# A nanobody against a DUF2383 domain

The target is a DUF2383 domain-containing protein from Alphaproteobacteria.

Target sequence: MVTTVGTENSTEKLIENCILLEHDAIAAYETVIDRLESTEFRARLRDFRDDHLSHLDALKAIAGEHGVAVPESGDAKEMMTTGKIKLADFVGDDGTILRAMTTNEADTVSAYEHAVANDNLPAAMRPMVESALADERRHKDWMERNSTRG

Starting nanobody, numbered sequentially along the chain: QVKLEESGGGLVQAGGSLRLSCAASERTFNRSAVAWFRQAPGAEREFVAVIGGIGDGTYYADSVKGRFTISRDNAKVTVYLQMNNLKREDTAVYFCAVRPFILFSTKENRYDYWGQGTQVTVSS

This is the structural model for those sequences.
Amino acid sequence: MVTTVGTENSTEKLIENCILLEHDAIAAYETVIDRLESTEFRARLRDFRDDHLSHLDALKAIAGEHGVAVPESGDAKEMMTTGKIKLADFVGDDGTILRAMTTNEADTVSAYEHAVANDNLPAAMRPMVESALADERRHKDWMERNSTRG
Amino acid sequence: QVKLEESGGGLVQAGGSLRLSCAASERTFNRSAVAWFRQAPGAEREFVAVIGGIGDGTYYADSVKGRFTISRDNAKVTVYLQMNNLKREDTAVYFCAVRPFILFSTKENRYDYWGQGTQVTVSS
């Protein structure tokens, strides 16, 4: 299954949905990092989360240049803050956590692959999208490799 | 190219039960957030229930809490909605929606893939 993020028919929606995607990615990392047993894996996922924070900052700057309202948080974070959802207690080994996070990184890879090919992509946004796509591919590859260790 | 197939709808008397199924062709469904939405005639589509892709966390609209149960069977690549104590106001077309992401949402615009819908009609 592949997300439809990055296929938007307007520049404004493309920017907005990429911002929301990054917010949700960051929330997922914040949910799982402290549940990892390996200190190496915790450190690596913090590095990956920090990459998403950098993408978010770049997207917010682009939103400002285009007069696009910046969503303050993603849907999952908003729901957790208001008490409407609790993420399930995650009881599993580090490999299970990494396999779950691979799903999220595949989503962001697809979104940025779509964005690169989108006629509505602003020229000023293209360099950050290409950089973000490279980051997400690196994250996904690392997680896949490390999630197969029992 | 992903196909979602809903089934299990039909006509049922008030107080009765139905079980809806949402089956997918791809195993990534098993790690995705899957939701049910419904749309009554002349109304906007509204959220019903969701199951997350991690830890199988669930969340329900207030109008269905205690009556509906969402569950998944990963071996069959299927999500179910068990609907008990059905009321006339539950009459709607029920849609399965999938977000290829582990965190779920109650907002329909956050879901990428949609089934064609299955009709549920509750008679008095």

Every structure and effect here comes from a model that predicts and scores the interface, not from measurement.

## The CDR loops along the target's helices and N-terminus

What happens if we change the binder's arginine 31 to leucine, proline 100 to isoleucine, isoleucine 102 to valine and phenylalanine 104 to tyrosine? In order, these sit near the target's Arg99, on Met1 and Thr3, on Ala100 and Asn104, and on Ile85. The variant scores below the start. No reliable pose emerges, so the cause stays open.

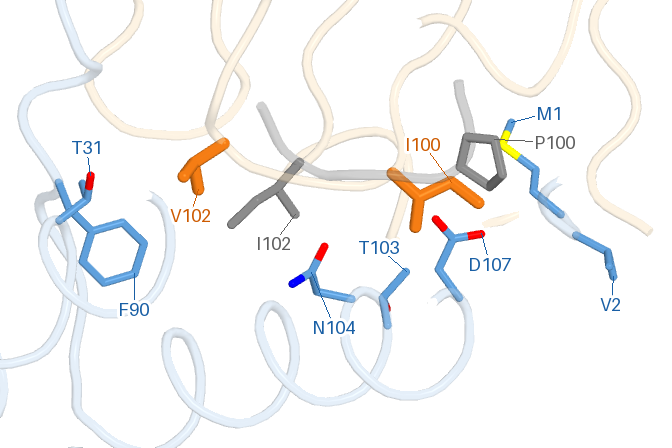
Proline 100 to isoleucine and isoleucine 102 to valine near target Met1 and Asn104, with old side chains gray, new ones orange and target residues blue. Throughout, dashed lines are the polar contacts of just the one model drawn; some don't hold up in repeat predictions, and the text doesn't count them.

How about threonine 28 to valine, tyrosine 59 to phenylalanine, arginine 99 to serine and tyrosine 113 to arginine? The originals respectively hydrogen-bond to the target's Met1 backbone, lean on Met79 and Lys84, form a salt bridge with Asp24, and cover Met1 and Val2. Computed binding goes down, and the placement is uncertain. Lost polar contacts may contribute.

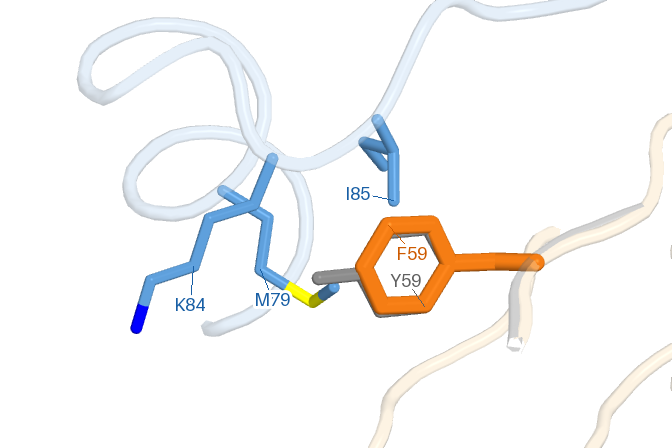
Tyrosine 59 to phenylalanine, overlaid on the earlier pose, with target Met79, Lys84 and Ile85.

Serine 105 in CDR3 hydrogen-bonds to the target's Asp75, so what does serine 105 to lysine do? It scores below the start, with no trustworthy pose. Although the charges are complementary, a long lysine may not fit where a short hydroxyl does.

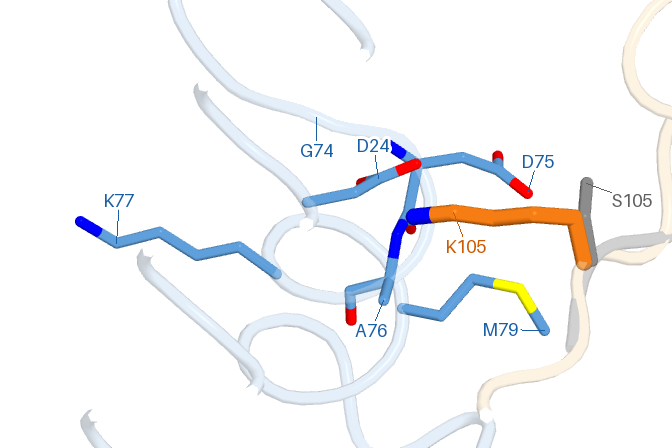
Serine 105 to lysine, overlaid on the earlier pose, near target Asp75 and Ala76.

What of serine 32 to leucine, phenylalanine 101 to tryptophan, isoleucine 102 to leucine and arginine 110 to lysine? Ser32 grazes the target's Met1, Phe101 and Ile102 flank its Asn104, and Arg110 meets its Leu20 and Asp24. Down goes computed binding. Without a dependable structure, we cannot assign blame.

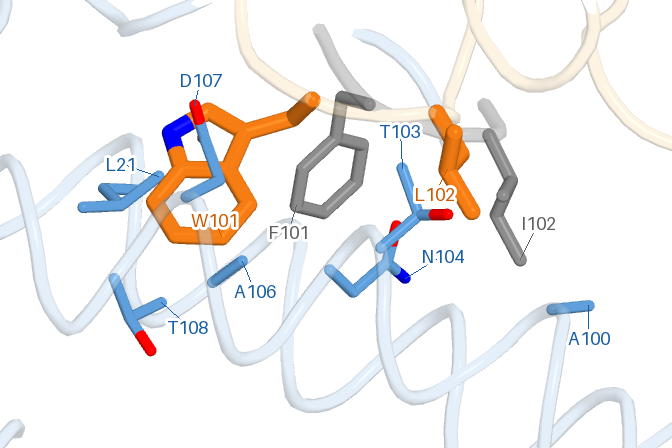
Phenylalanine 101 to tryptophan and isoleucine 102 to leucine, overlaid on the earlier pose, near target Ala100, Asn104 and Asp107.

Where do arginine 31 to tryptophan, tyrosine 59 to tryptophan, arginine 99 to phenylalanine and aspartate 112 to serine take us? The first three face the target's Arg99, Met79 with Lys84, and Asp24, while Asp112 hydrogen-bonds to its Thr3 and Thr4. This round scores below the start, its pose unresolved. Phenylalanine cannot form the salt bridge, which is one possible cost.

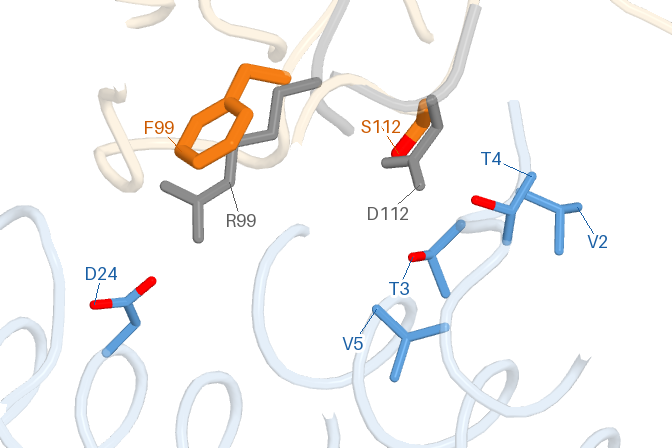
Aspartate 112 to serine and arginine 99 to phenylalanine, overlaid on the earlier pose, with target Thr3, Thr4 and Asp24.

## Nonpolar contacts and their neighbors

The binder's Phe101 rests on the target's Asp24, Asn104 and Asp107; what follows from phenylalanine 101 to leucine alone? Computed binding goes down, and the model cannot place the binder confidently. A flat ring probably fills this space better than a smaller, branched side chain.

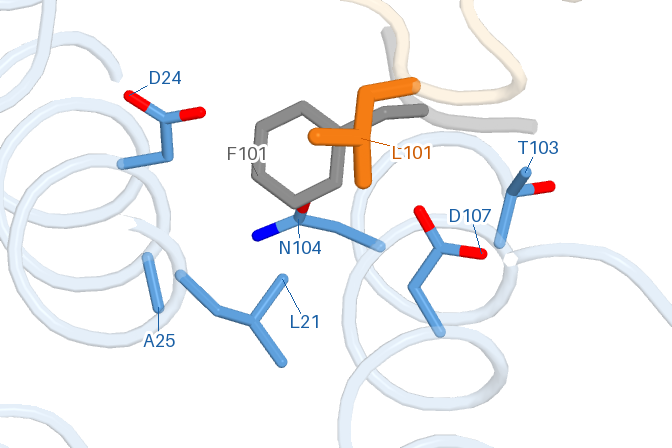
Phenylalanine 101 to leucine among target Asp24, Asn104 and Asp107.

And phenylalanine 29 to arginine, where CDR1 lies against the target's Met1? The result scores below the start, again without a convincing pose. A charged group is plausibly a poor partner for methionine, though the ring may also support its own loop.

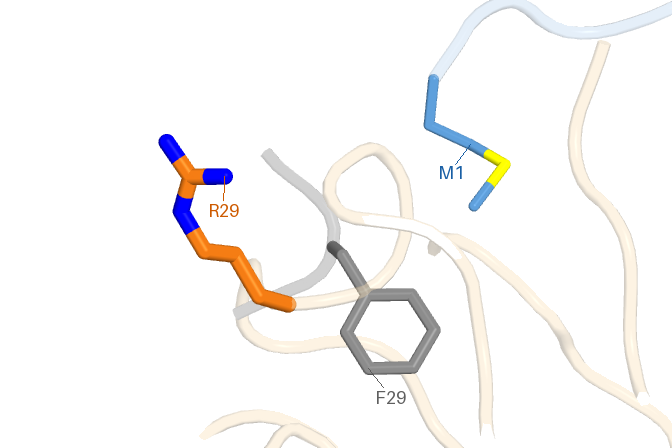
Phenylalanine 29 to arginine beside target Met1.

What do glycine 55 to leucine, isoleucine 102 to phenylalanine, leucine 103 to phenylalanine and lysine 107 to tyrosine do together? Gly55 brushes the target's Ala88, Ile102 contacts Ala100 and Asn104, Leu103 touches Ala27, Ala28 and Ala76, and Lys107 pairs with Asp75. Computed binding goes up sharply, and this becomes the running best.

Leu55 now meets the target's Phe90. Phe102 adds the target's Ala28 and Met101 while keeping the backbone hydrogen bond to Asn104, and Phe103 extends to its Thr31, Met80, Ile85 and Leu87. Tyr107 trades the salt bridge for a hydrogen bond to the target's Glu78 and packing on Met79. Small alanines leave room for rings, so fuller nonpolar burial is a likely reason, though the four replacements share the credit.

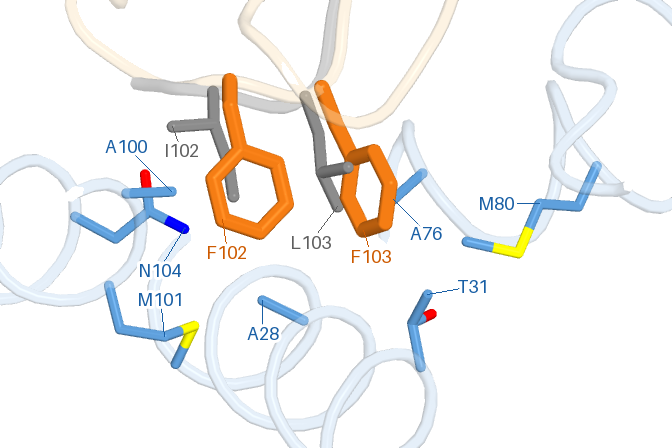
Leucine 103 to phenylalanine and isoleucine 102 to phenylalanine, with target Ala28, Met80, Ala100 and Met101.

Building on that design, what about phenylalanine 101 to tyrosine and phenylalanine 102 to threonine? Both rings touch the target's Asn104, with one also on Asp24 and the other on Ala28, Ala100 and Met101. The pair scores below the running best. Tyr101 gains hydrogen bonds to the target's backbone at Asp24 and Ala25, and Thr102 gains one to Asn104 but lets go of Ala28 and Met101. The new bonds apparently do not repay the lost packing.

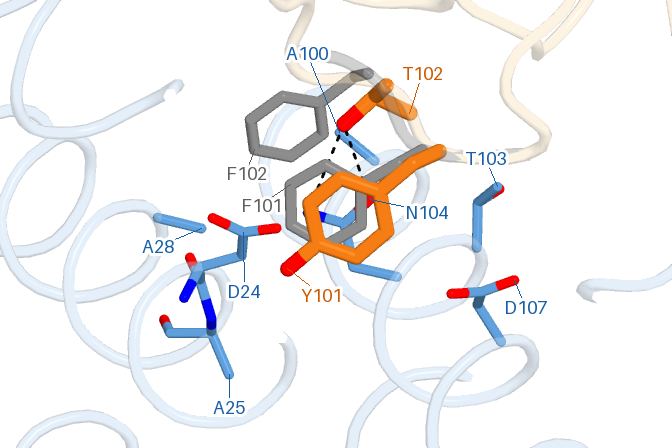
Phenylalanine 101 to tyrosine and phenylalanine 102 to threonine, with target Asp24, Ala25, Ala100 and Asn104.

## The polar rim

Suppose we try tyrosine 59 to glutamate, proline 100 to threonine, serine 105 to asparagine and tyrosine 107 to methionine, whose target partners are Lys84, Thr3, Asp75, and Glu78 with Met79; what then? Computed binding goes down steeply. Thr100 gains a hydrogen bond to the target's Asp107, but Glu59 only skims its Lys86, and Asn105 and Met107 make no lasting contact. Losing three footholds probably outweighs gaining one.

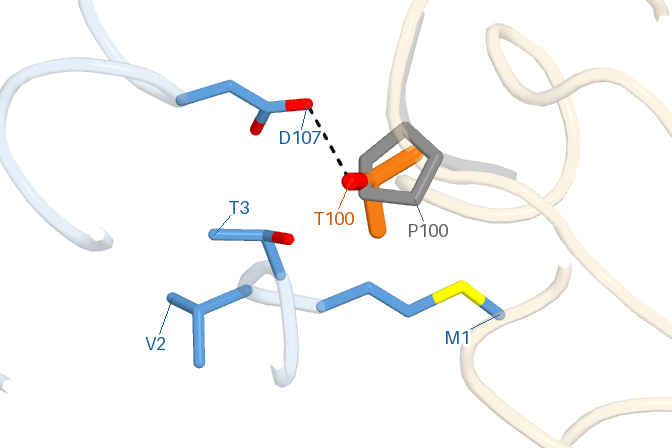
Proline 100 to threonine, with target Met1, Val2, Thr3 and Asp107.

How do arginine 31 to tyrosine, arginine 99 to glutamate, threonine 106 to tyrosine and tyrosine 113 to phenylalanine fare? In the running best, these positions engage the target's Thr103, Asp24, Lys84, and Met1 with Val2. The variant scores far below it and yields no credible pose. Glutamate facing the target's Asp24 could repel, but nothing isolates that effect.

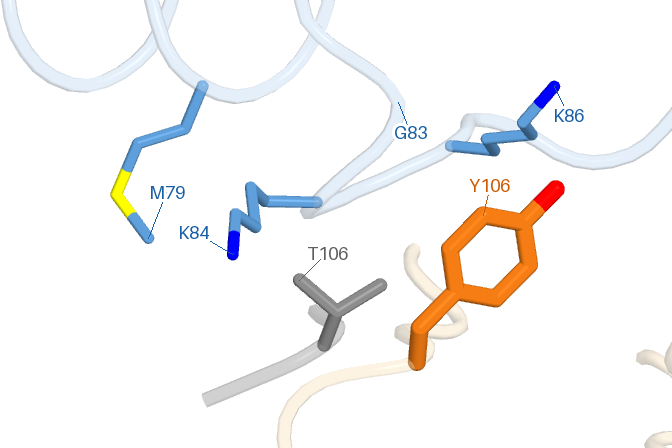
Threonine 106 to tyrosine near target Met79, Lys84 and Lys86.

Arg31 hydrogen-bonds to the target's Thr103, and Gly57 in CDR2 has no stable partner; what comes of arginine 31 to threonine with glycine 57 to aspartate? This scores above the running best, and both replacements are carried forward. The binder's Thr31 keeps the hydrogen bond and adds packing on the target's Ala100, while Asp57 lightly touches its Ile85 and Lys86. A compact hydroxyl may fit the helix better, or the acid may complement the lysine.

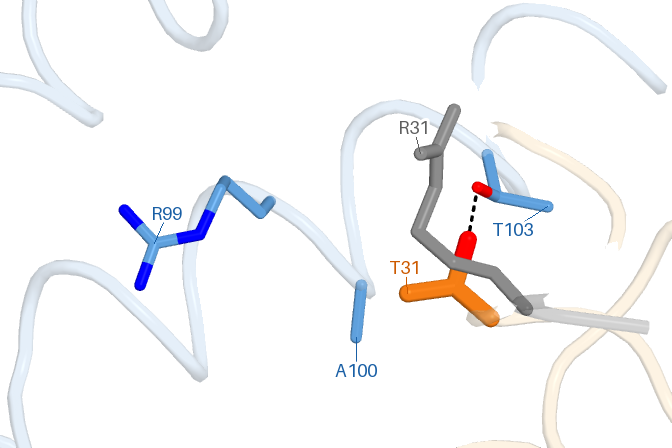
Arginine 31 to threonine, with target Arg99, Ala100 and Thr103.

What is the effect of tyrosine 107 to phenylalanine, where the ring lies on the target's Glu78 and Met79 and hydrogen-bonds to Glu78? Computed binding goes down. Phe107 keeps the packing but loses the bond, which suggests that the hydroxyl matters.

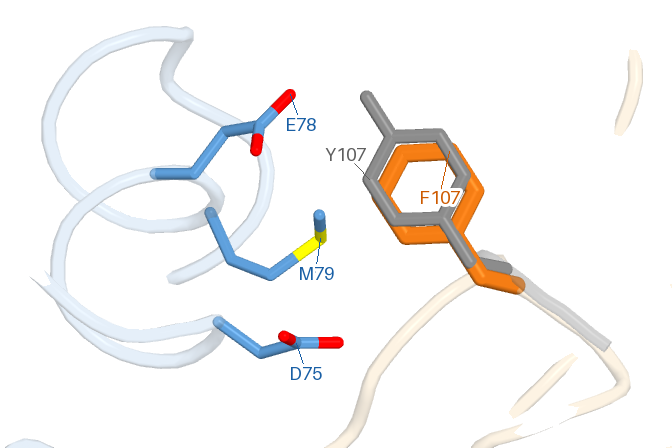
Tyrosine 107 to phenylalanine, with target Asp75, Glu78 and Met79.

## CDR2 beside the target's Phe90

Leu55 sits on the target's Leu87 and Phe90, and Tyr59 on its Lys84; how will leucine 55 to tryptophan with tyrosine 59 to arginine score? Far below the running best. Trp55 additionally reaches the target's Thr31 and Ile85, but Arg59 puts positive charge beside Lys84, and CDR3 loses contacts, including Ser105's hydrogen bond to the target's Asp75. Repulsion, crowding or both could be responsible.

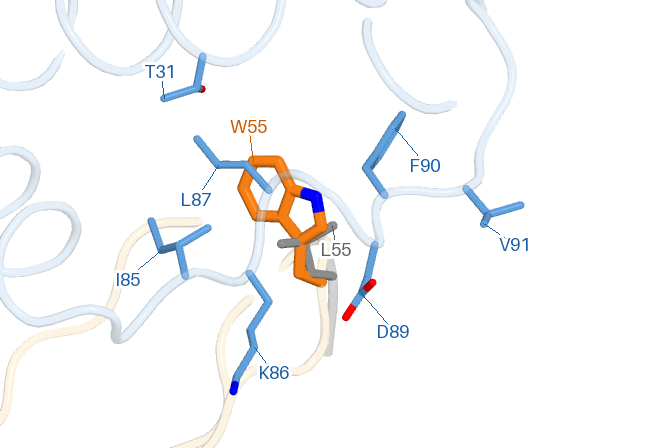
Leucine 55 to tryptophan, with target Thr31, Ile85, Leu87 and Phe90.

What about isoleucine 54 to leucine, against the target's Phe90 and Ala100? Computed binding goes up, and the replacement stays. Leu54 keeps the same partners, while the binder's Phe101 picks up the target's Ala28 and Phe103 regains Ala27. The different branching may let CDR3 settle closer, although the contacts alone do not establish why.

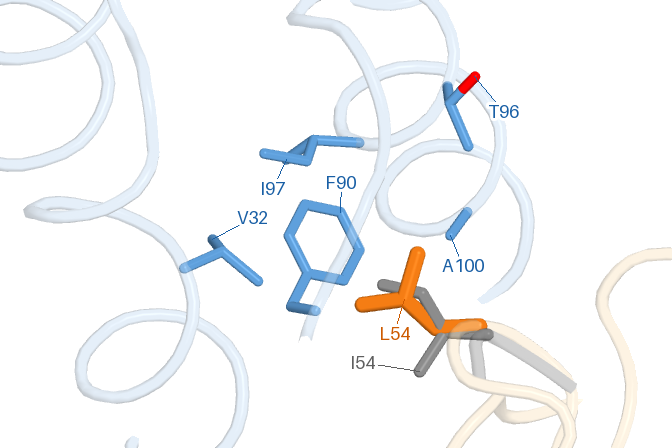
Isoleucine 54 to leucine, with target Phe90, Ile97 and Ala100.

## What this target wants from a binder

The best design overall carries Thr31, Leu54, Leu55, Asp57, Phe102, Phe103 and Tyr107, and scores far above the start with a confidently predicted interface.

Its sequence: QVKLEESGGGLVQAGGSLRLSCAASERTFNTSAVAWFRQAPGAEREFVAVIGGLLDDTYYADSVKGRFTISRDNAKVTVYLQMNNLKREDTAVYFCAVRPFFFFSTYENRYDYWGQGTQVTVSS

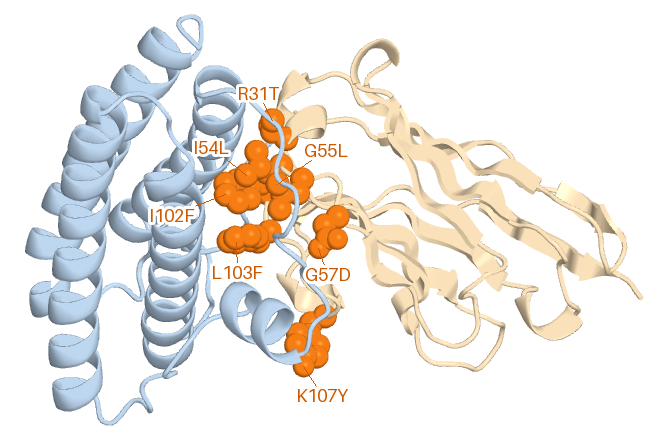
The whole final complex, with the target pale blue, the binder pale orange and side chains that differ from the start as orange spheres.

The predictions favor a nonpolar center. Phenylalanines at binder positions 101 to 103 cover the target's helical face around Ala28, Met80, Ala100 and Asn104, with leucines at 54 and 55 against its Phe90. Binder Phe29 is best left on the target's Met1.

Around that center, they favor hydroxyls: binder Ser105 for target Asp75, Tyr107 for Glu78 and, less certainly, Thr31 for Thr103. Binder Tyr59, Arg99 and Asp112 also seem worth keeping for target Lys84, Asp24 and Thr3 with Thr4, though they are only ever replaced in combination.

The predictions discourage shrinking the central rings, removing those hydroxyls, and placing like charges beside the target's Asp24 or Lys84.